# Reworking the CDR2 of a nanobody against a quinol monooxygenase

The target is a putative quinol monooxygenase from Vibrio.

Target sequence: MSEKTLTCVAVFAAREGKAQQLKEILDNLVIHTRKEPGCLSYEVFTSTENNQRFLVNELYKSKADFEYHSNTPYLKALQRELPKLAEEADIRTY

Starting nanobody, numbered sequentially along the chain: QVQLVESGGGLVQAEGSLRLSCLVSGDSIDNVLMGWYRQAPGKQREFVARIINPMTFKYADSVRGRFTISKDNSKKTLYLQMGSLQPEDTAVYYCRLDKGGVYWGQGTQVTVSS

A model of the two together, with the target as the first chain:
Amino acid sequence: MSEKTLTCVAVFAAREGKAQQLKEILDNLVIHTRKEPGCLSYEVFTSTENNQRFLVNELYKSKADFEYHSNTPYLKALQRELPKLAEEADIRTY
Amino acid sequence: QVQLVESGGGLVQAEGSLRLSCLVSGDSIDNVLMGWYRQAPGKQREFVARIINPMTFKYADSVRGRFTISKDNSKKTLYLQMGSLQPEDTAVYYCRLDKGGVYWGQGTQVTVSS
């Protein structure tokens, strides 16, 4: 009963003065997301060349598990805050 | 055939606000890359903002937090909320859509007086 795992890579560029607030929100997402049964890994990185840029590397058991994650209250909260905190966001799945 | 029609431009004083709309006919805009560009007299057309979805977007440095791009898929409409407008924002604003090709609207004039 294997399903294809799904990798998600999200990149965020924080608005000037918003990097710490964005990082705190992402760290909170790590805590919540790692409790999801379908989440295999979820890790936040800060760019060594630009501390305003973050990458989130995510692995889920299946596409359905990623869709579950996408509809959680904490992910929806991020979507509402993101325009205030980031000047660029880019999410790709593989 | 996809068509784009911009609206919401006009004359506004500095520090004012405007909301531009771009109505799309002929196709869905769900997960479609759309954006705003502008062209001032005597200058080349320049990027303002683009969006695919709420988690995938980019703004030009020149609009630094003053503009917000958004998209309402059910209304097939792209928006640009422009605040803290300055005379340098005076331009014709164009809607762009990328789906199997590049589509442009005819533009809407924004004029910011001091």

Every structure described here is modelled, and every change in binding is a structure prediction model's scoring of that variant's interface, not a laboratory measurement.

## Trial 1: T56→D

The template, meaning the best design so far, is at first the starting nanobody. Its T56 sits in CDR2, where the side chain hydrogen-bonds to the backbone of the target's I91. The substitution puts an aspartate there.

In simulations of the complex with the target, the T56→D variant is predicted to bind less favorably than the template. D56 now lies close to the target's D90, and the backbone pairing between the binder's Y59 and the target's E87 disappears. Two negative charges near each other probably repel, which would suit the result. The template is unchanged.

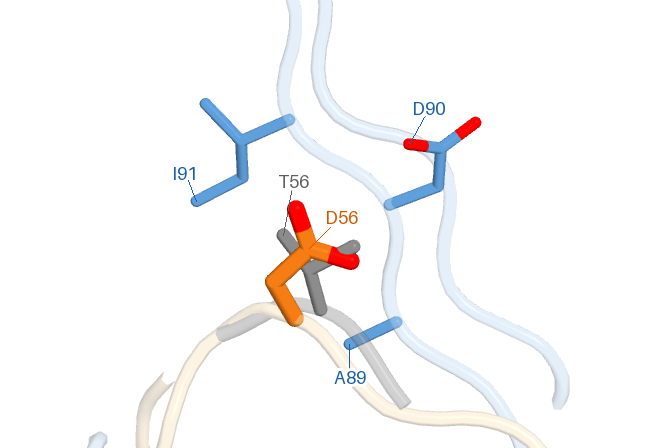
T56→D in close-up, with the old side chain in gray, the new one in orange and the target's A89, D90 and I91 in blue. Here and below, any dashes link polar atoms that lie close in one sampled model; only those that persist from model to model count as bonds in the text.

## Trial 2: T56→S

The same CDR2 position is tried with serine, which keeps threonine's hydroxyl but is smaller by one methyl group. The residue it replaces is again the T56 that bonds to the backbone of the target's I91.

Now, when it comes to T56→S, predicted binding to the target gets worse. The model does not settle on a reliable placement for S56, so the contacts leave the drop unexplained. The template stays as it was.

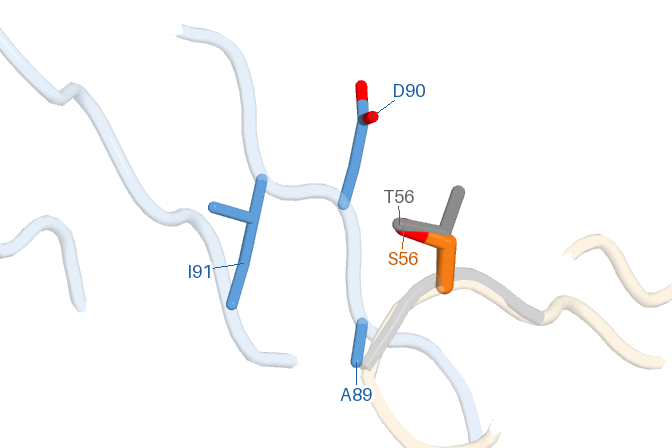
T56→S in close-up, with the target's A89, D90 and I91.

## Trial 3: Y59→N

Y59 lies near the end of CDR2. Its backbone pairs with the backbone of the target's E87, and its side chain rests against that same glutamate. The substitution replaces the large aromatic ring with a small, polar amide.

What the Y59→N variant is predicted to do to binding, relative to the template, is improve it by a wide margin. N59 keeps the backbone pairing and adds a side-chain hydrogen bond to E87. Nearby in the binder's framework, the backbone of G65 now bonds to E87, while the backbone of F67 and the side chain of T68 both bond to the target's R15. T56 loses its bond to the backbone of I91. A likely reason for the gain is that a polar side chain suits a charged glutamate better than a ring does. The template now carries Y59→N.

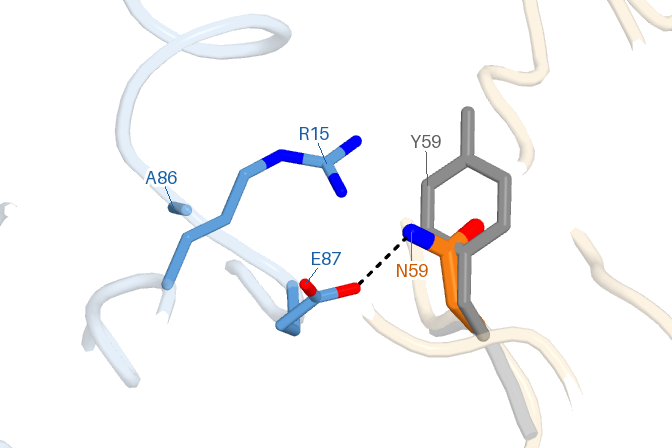
Y59→N in close-up, with the target's R15, A86 and E87.

## Trial 4: T56→K

In the new template, T56 makes only faint contact with the target's A89, D90 and I91. The substitution gives this position a long, positively charged side chain.

Under T56→K, the interface with the target is expected to become stronger. K56 forms a salt bridge with D90, and its side chain also hydrogen-bonds to the backbone of I91 and lies against that residue. It does sit close to the target's R92, a like charge. Next door, the binder's M55 gains backbone pairing with I91. Attraction to D90 is the probable benefit, and it fits the poor showing of aspartate here. The template now carries Y59→N and T56→K.

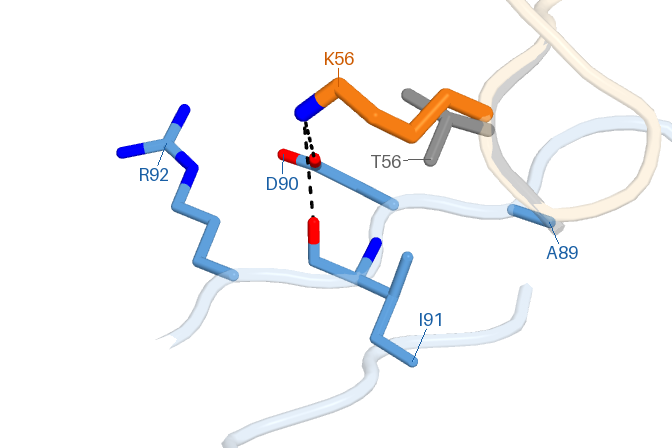
T56→K in close-up, with the target's A89, D90, I91 and R92.

## Trial 5: P54→V

P54, also in CDR2, leans against the target's Q79, a helix residue. The substitution exchanges one modest nonpolar side chain for another.

For P54→V, the computed affinity flag reads flat. V54 rests against Q79 just as the proline did. With size and polarity so similar, little change is perhaps unsurprising. The template keeps P54.

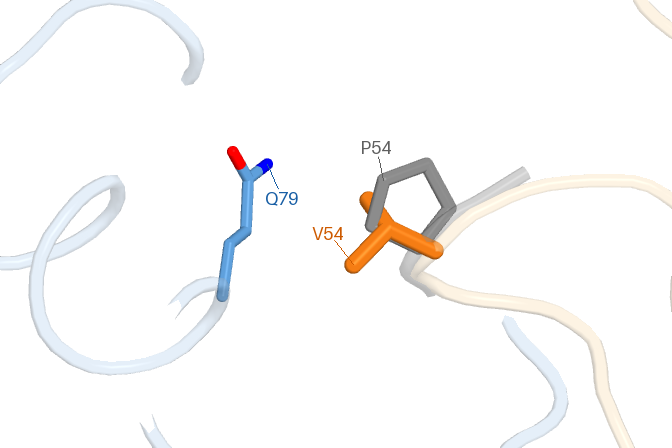
P54→V in close-up, with the target's Q79.

## Trial 6: M55→G with N59→L

Two CDR2 positions change together. M55 reaches a nonpolar patch of the target, touching F12, L78, Q79, L82 and I91, and its backbone pairs with D90 and I91. N59 holds E87 through both backbone and side chain.

What is modeled in this case is M55→G with N59→L, and the pair appears to impair binding to the target severely. G55 keeps only the backbone pairing. L59 retains its own pairing but meets E87 with a nonpolar side chain, and K56 loses its bond to, and its packing against, I91. Losing nonpolar surface at 55 and polarity at 59 could each contribute, and the trial cannot separate them. The template is unchanged.

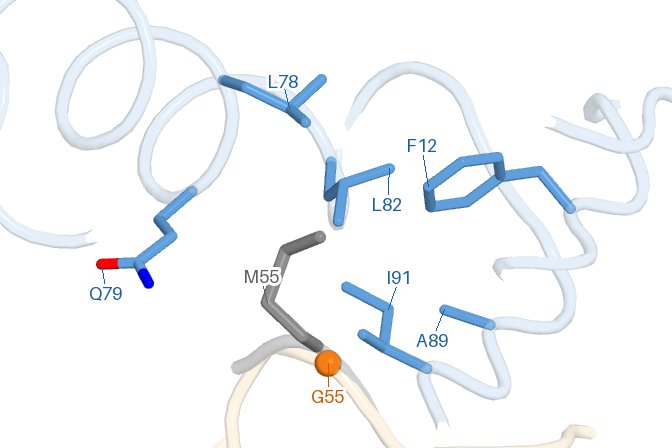
M55→G in close-up, with the target's F12, L78, Q79, L82, A89 and I91.

## Trial 7: K56→Y

K56 is the CDR2 lysine bridged to the target's D90, with further contacts to I91 and R92 nearby. The substitution trades its charge for an aromatic ring.

In simulations of the complex with the target, the K56→Y variant is predicted to bind about as favorably as the template. It does so in a different pose, however, with Y56 against the target's F45, T46, S47 and L55. The near tie therefore says little about how tyrosine would serve beside D90. The template keeps K56.

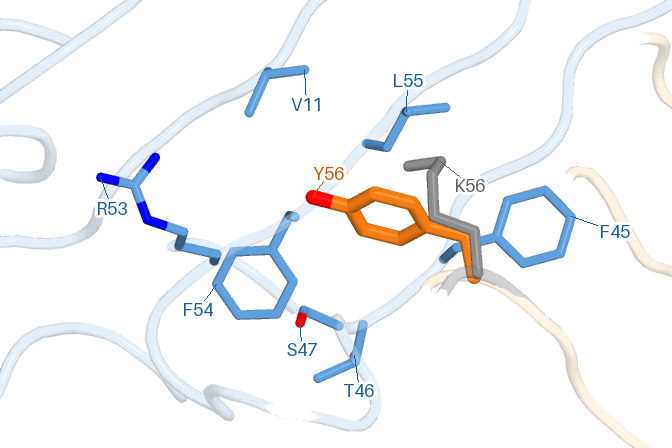
K56→Y in close-up, the old binder laid onto the new pose, with the target's V11, F45, T46, S47, R53, F54 and L55.

## Trial 8: N59→R

N59 pairs with E87 through its backbone and hydrogen-bonds to it through its side chain. The substitution brings a long, positively charged side chain to the same place.

Now, when it comes to N59→R, predicted binding to the target gets far worse. R59 does form a salt bridge with E87, along with side-chain bonds to the backbones of A86 and E87, but it also comes close to the target's R15. Elsewhere, M55 loses its backbone pairing with D90, and K56 no longer packs against I91. Repulsion from R15 may be part of the cost, and the new salt bridge evidently does not make up for it. The template keeps N59.

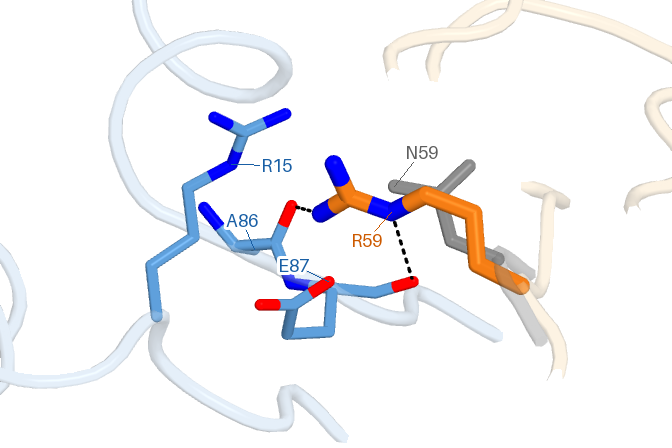
N59→R in close-up, with the target's R15, A86 and E87.

## Trial 9: F57→Y

F57 is at the heart of CDR2's contact with the target. Its ring touches L82, A86, E87, E88 and A89, and its backbone pairs with A89. The substitution keeps the ring and adds a hydroxyl.

What the F57→Y variant is predicted to do to binding, relative to the template, is reduce it. Y57 gains side-chain bonds to the backbones of L82 and A86 and keeps most of the packing, while K56 loses its packing against I91. The added polar group may simply fit less well here, even with hydrogen bonds available. The template keeps F57.

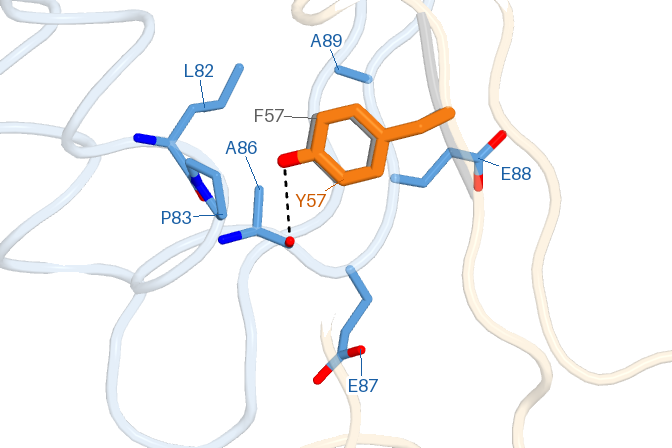
F57→Y in close-up, with the target's L82, P83, A86, E87, E88 and A89.

## Trial 10: M55→L with K56→N

Two CDR2 neighbors change at once. M55 covers the nonpolar patch around F12, L78, L82 and I91 and also touches Q79. K56 carries the salt bridge to D90.

Under M55→L with K56→N, the interface with the target is expected to become weaker. L55 touches only Q79 and I91, and its backbone pairing with D90 and I91 is gone. N56 still bonds to the backbone of I91 but has no charge to offer D90. The framework's R64 gains a side-chain bond to the backbone of A14. The lost charge is a plausible contributor, though the two changes are not separated. The template is unchanged.

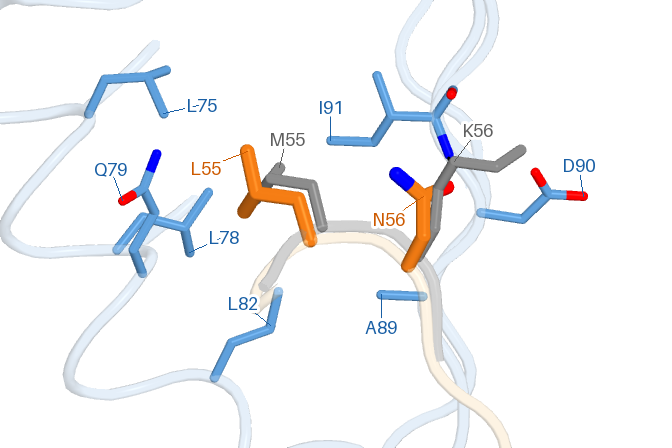
M55→L with K56→N in close-up, with the target's L75, L78, Q79, L82, A89, D90 and I91.

## Trial 11: F57→L

The position is again F57, with its ring against L82, A86, E87, E88 and A89. The substitution keeps the nonpolar character but removes the aromatic ring.

For F57→L, the computed affinity flag reads down, and steeply. L57 keeps the backbone pairing with A89, but its side chain now touches only P83 and E88. P54 picks up contact with P83. The smaller, non-aromatic side chain probably covers too little of the target. The template keeps F57.

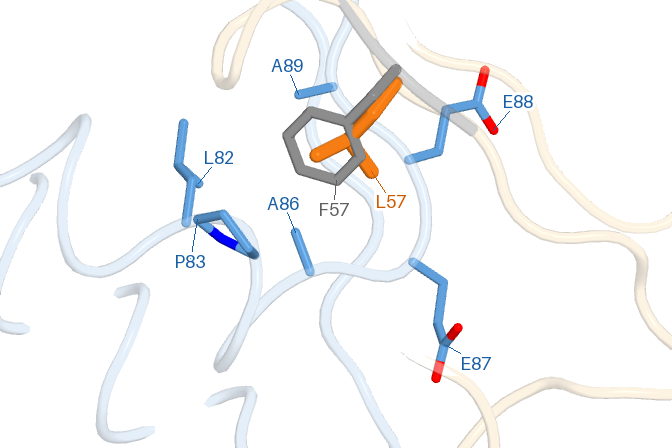
F57→L in close-up, with the target's L82, P83, A86, E87, E88 and A89.

## Trial 12: K56→L with K58→S

Two CDR2 lysines are replaced. K56 bridges to D90, and K58 lies along the target's E88.

What is modeled in this case is K56→L with K58→S, and the pair appears to impair binding to the target severely. Neither new side chain is placed with any confidence. Both substitutions remove a positive charge facing an acidic residue, which probably matters, but the share belonging to each is unknown. The template is unchanged.

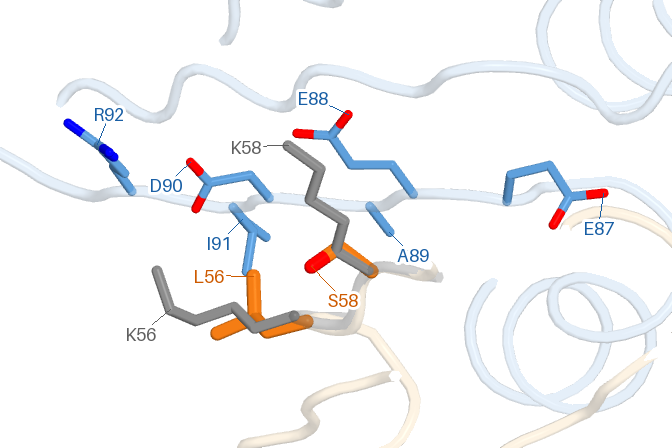
K56→L with K58→S in close-up, the variant laid onto the earlier design's pose, with the target's E87, E88, A89, D90, I91 and R92.

## Trial 13: F57→H

F57 meets the same five target residues as before. The substitution offers a smaller, more polar aromatic ring.

In simulations of the complex with the target, the F57→H variant is predicted to bind far less favorably than the template. H57 keeps the backbone pairing with A89 and gains a side-chain bond to the backbone of A86, but it packs only against L82 and E88. M55 also loses touch with L82. The ring's polarity and smaller size are the likely drawbacks. The template keeps F57.

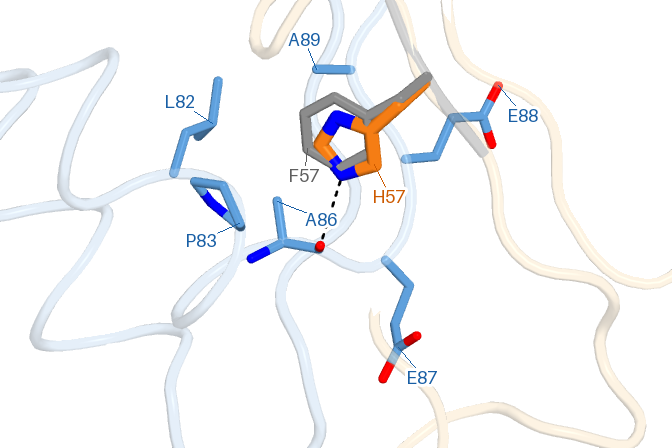
F57→H in close-up, with the target's L82, P83, A86, E87, E88 and A89.

## Trial 14: N59→T

N59 again holds E87 by backbone and side chain. The substitution is a small, polar residue with a hydroxyl in place of the amide.

Now, when it comes to N59→T, predicted binding to the target gets worse. T59 keeps the backbone pairing, but its side chain bonds to the backbone of E87 instead of the glutamate's side chain. Losing that polar contact may explain the drop. The template keeps N59.

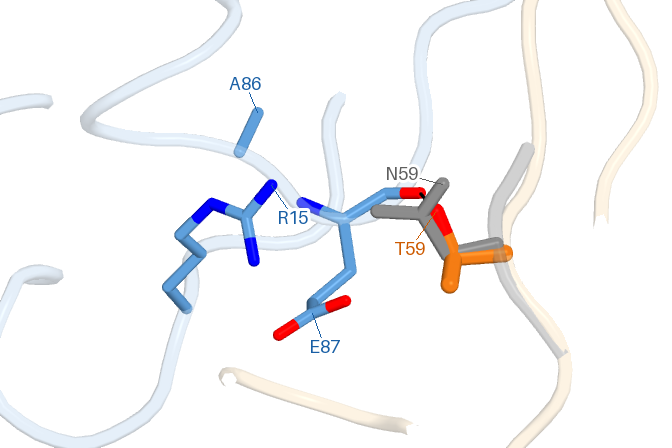
N59→T in close-up, with the target's R15, A86 and E87.

## Trial 15: N59→W

The same asparagine gives way to the largest aromatic side chain.

What the N59→W variant is predicted to do to binding, relative to the template, is reduce it drastically. W59 has no dependable placement, so there are no contacts to read. Its bulk and weak polarity are probably a poor match for E87, in line with the earlier gain on removing tyrosine. The template keeps N59.

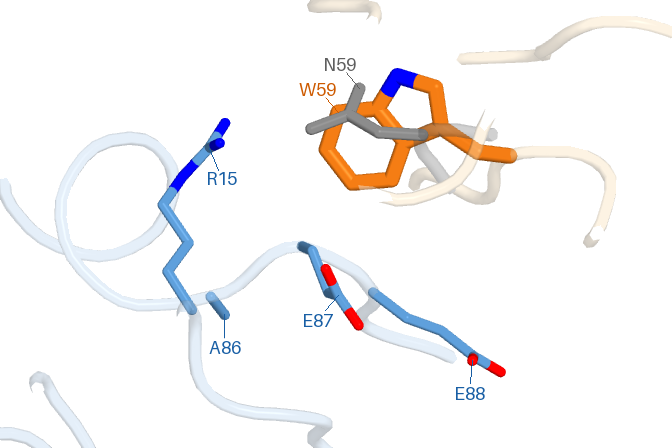
N59→W in close-up, with the target's R15, A86, E87 and E88.

## Trial 16: F57→I with K58→T

F57 supplies the central aromatic contact, and K58 lies against E88. Together they become a branched nonpolar residue and a small, uncharged one.

Under F57→I with K58→T, the interface with the target is expected to become much weaker. The model places neither new residue reliably. The loss of the ring and the loss of the charge are both reasonable suspects, and they cannot be told apart here. The template is unchanged.

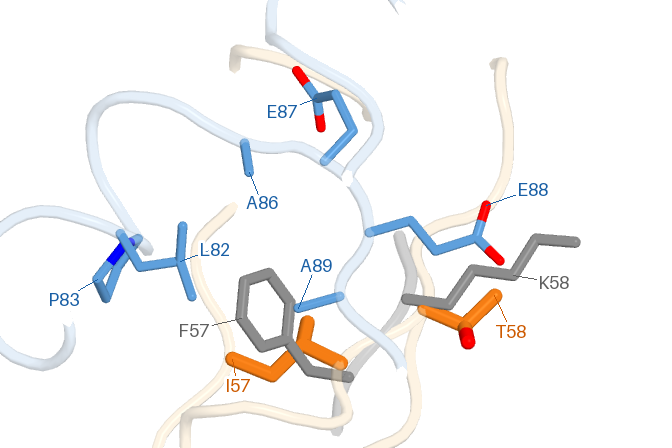
F57→I with K58→T in close-up, the variant laid onto the earlier design's pose, with the target's L82, P83, A86, E87, E88 and A89.

## Trial 17: F57→P

F57 is replaced once more, this time by a small, rigid residue without an aromatic ring.

For F57→P, the computed affinity flag reads down, again by a large step. P57 cannot be placed with confidence. The missing ring is a likely factor, as with leucine. The template keeps F57.

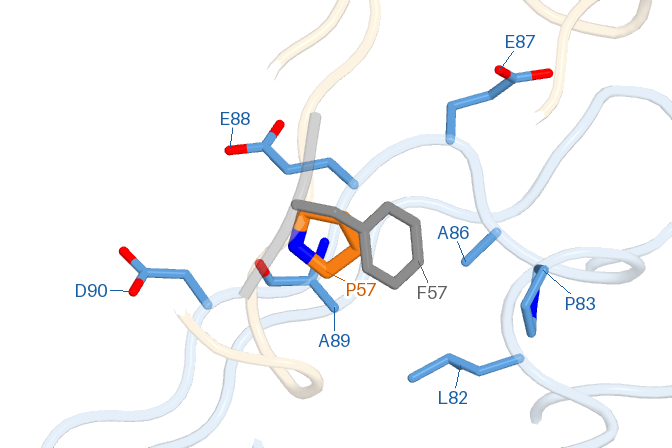
F57→P in close-up, the variant laid onto the earlier design's pose, with the target's L82, P83, A86, E87, E88, A89 and D90.

## Trial 18: I52→K with M55→L

I52 is in CDR2 but has no lasting contact with the target. M55 touches F12, L78, Q79, L82 and I91, and its backbone pairs with D90 and I91.

What is modeled in this case is I52→K with M55→L, and the pair appears to enhance binding to the target. K52 makes no lasting contact either. L55 keeps the backbone pairing but touches only Q79 and I91, and K56 loses its packing against I91. The contacts, fewer if anything, do not account for the gain, and neither substitution can claim it alone. Both enter the template.

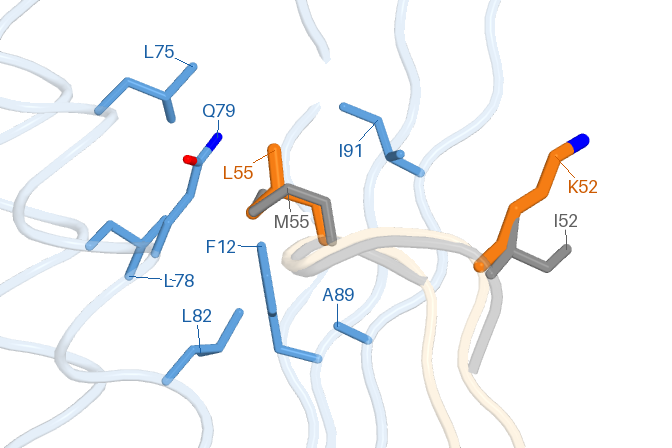
M55→L with I52→K in close-up, with the target's F12, L75, L78, Q79, L82, A89 and I91.

## The best design: Y59→N, T56→K, I52→K and M55→L

The overall best is the template after trial 18, carrying these four substitutions. It is predicted to bind far better than the starting nanobody.

Final sequence: QVQLVESGGGLVQAEGSLRLSCLVSGDSIDNVLMGWYRQAPGKQREFVARIKNPLKFKNADSVRGRFTISKDNSKKTLYLQMGSLQPEDTAVYYCRLDKGGVYWGQGTQVTVSS

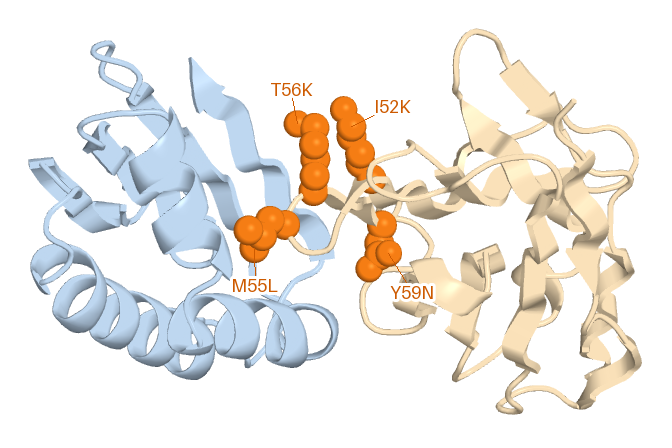
The whole final complex, with the target in pale blue, the binder in pale orange and the side chains that differ from the start as orange spheres.

## What this target wants from a binder

The predictions favor a CDR2 that lines up with the target's strand from E87 to R92 and also reaches the helix residues Q79 and L82.

Position 57 is the least forgiving. It wants phenylalanine: in the predictions, tyrosine costs something, while leucine, histidine and proline cost a great deal. Isoleucine also did badly, though only alongside a change at 58.

Position 59 wants a small, polar side chain that can bond to E87, and asparagine is the best found. Threonine is predicted to be weaker, tyrosine, tryptophan and arginine much weaker, and leucine failed only in a pair. A positive charge to match E87 is not enough, perhaps because R15 is close.

Position 56 favors lysine, facing D90. Aspartate and serine both ranked below the original threonine. Asparagine and leucine appeared only in losing pairs, and tyrosine held level only by shifting the pose.

Position 58 is best left as lysine near E88, although its two replacements were never tested alone. Position 55 accepts methionine or leucine; glycine was part of a losing pair. Position 54 tolerates proline or valine. Lysine at 52 came in with a winning pair, for reasons the contacts do not show.

In short, the predictions favor an aromatic anchor at 57, a compact amide at 59 and positive charge facing D90, and they advise against acid at 56 and bulk at 59.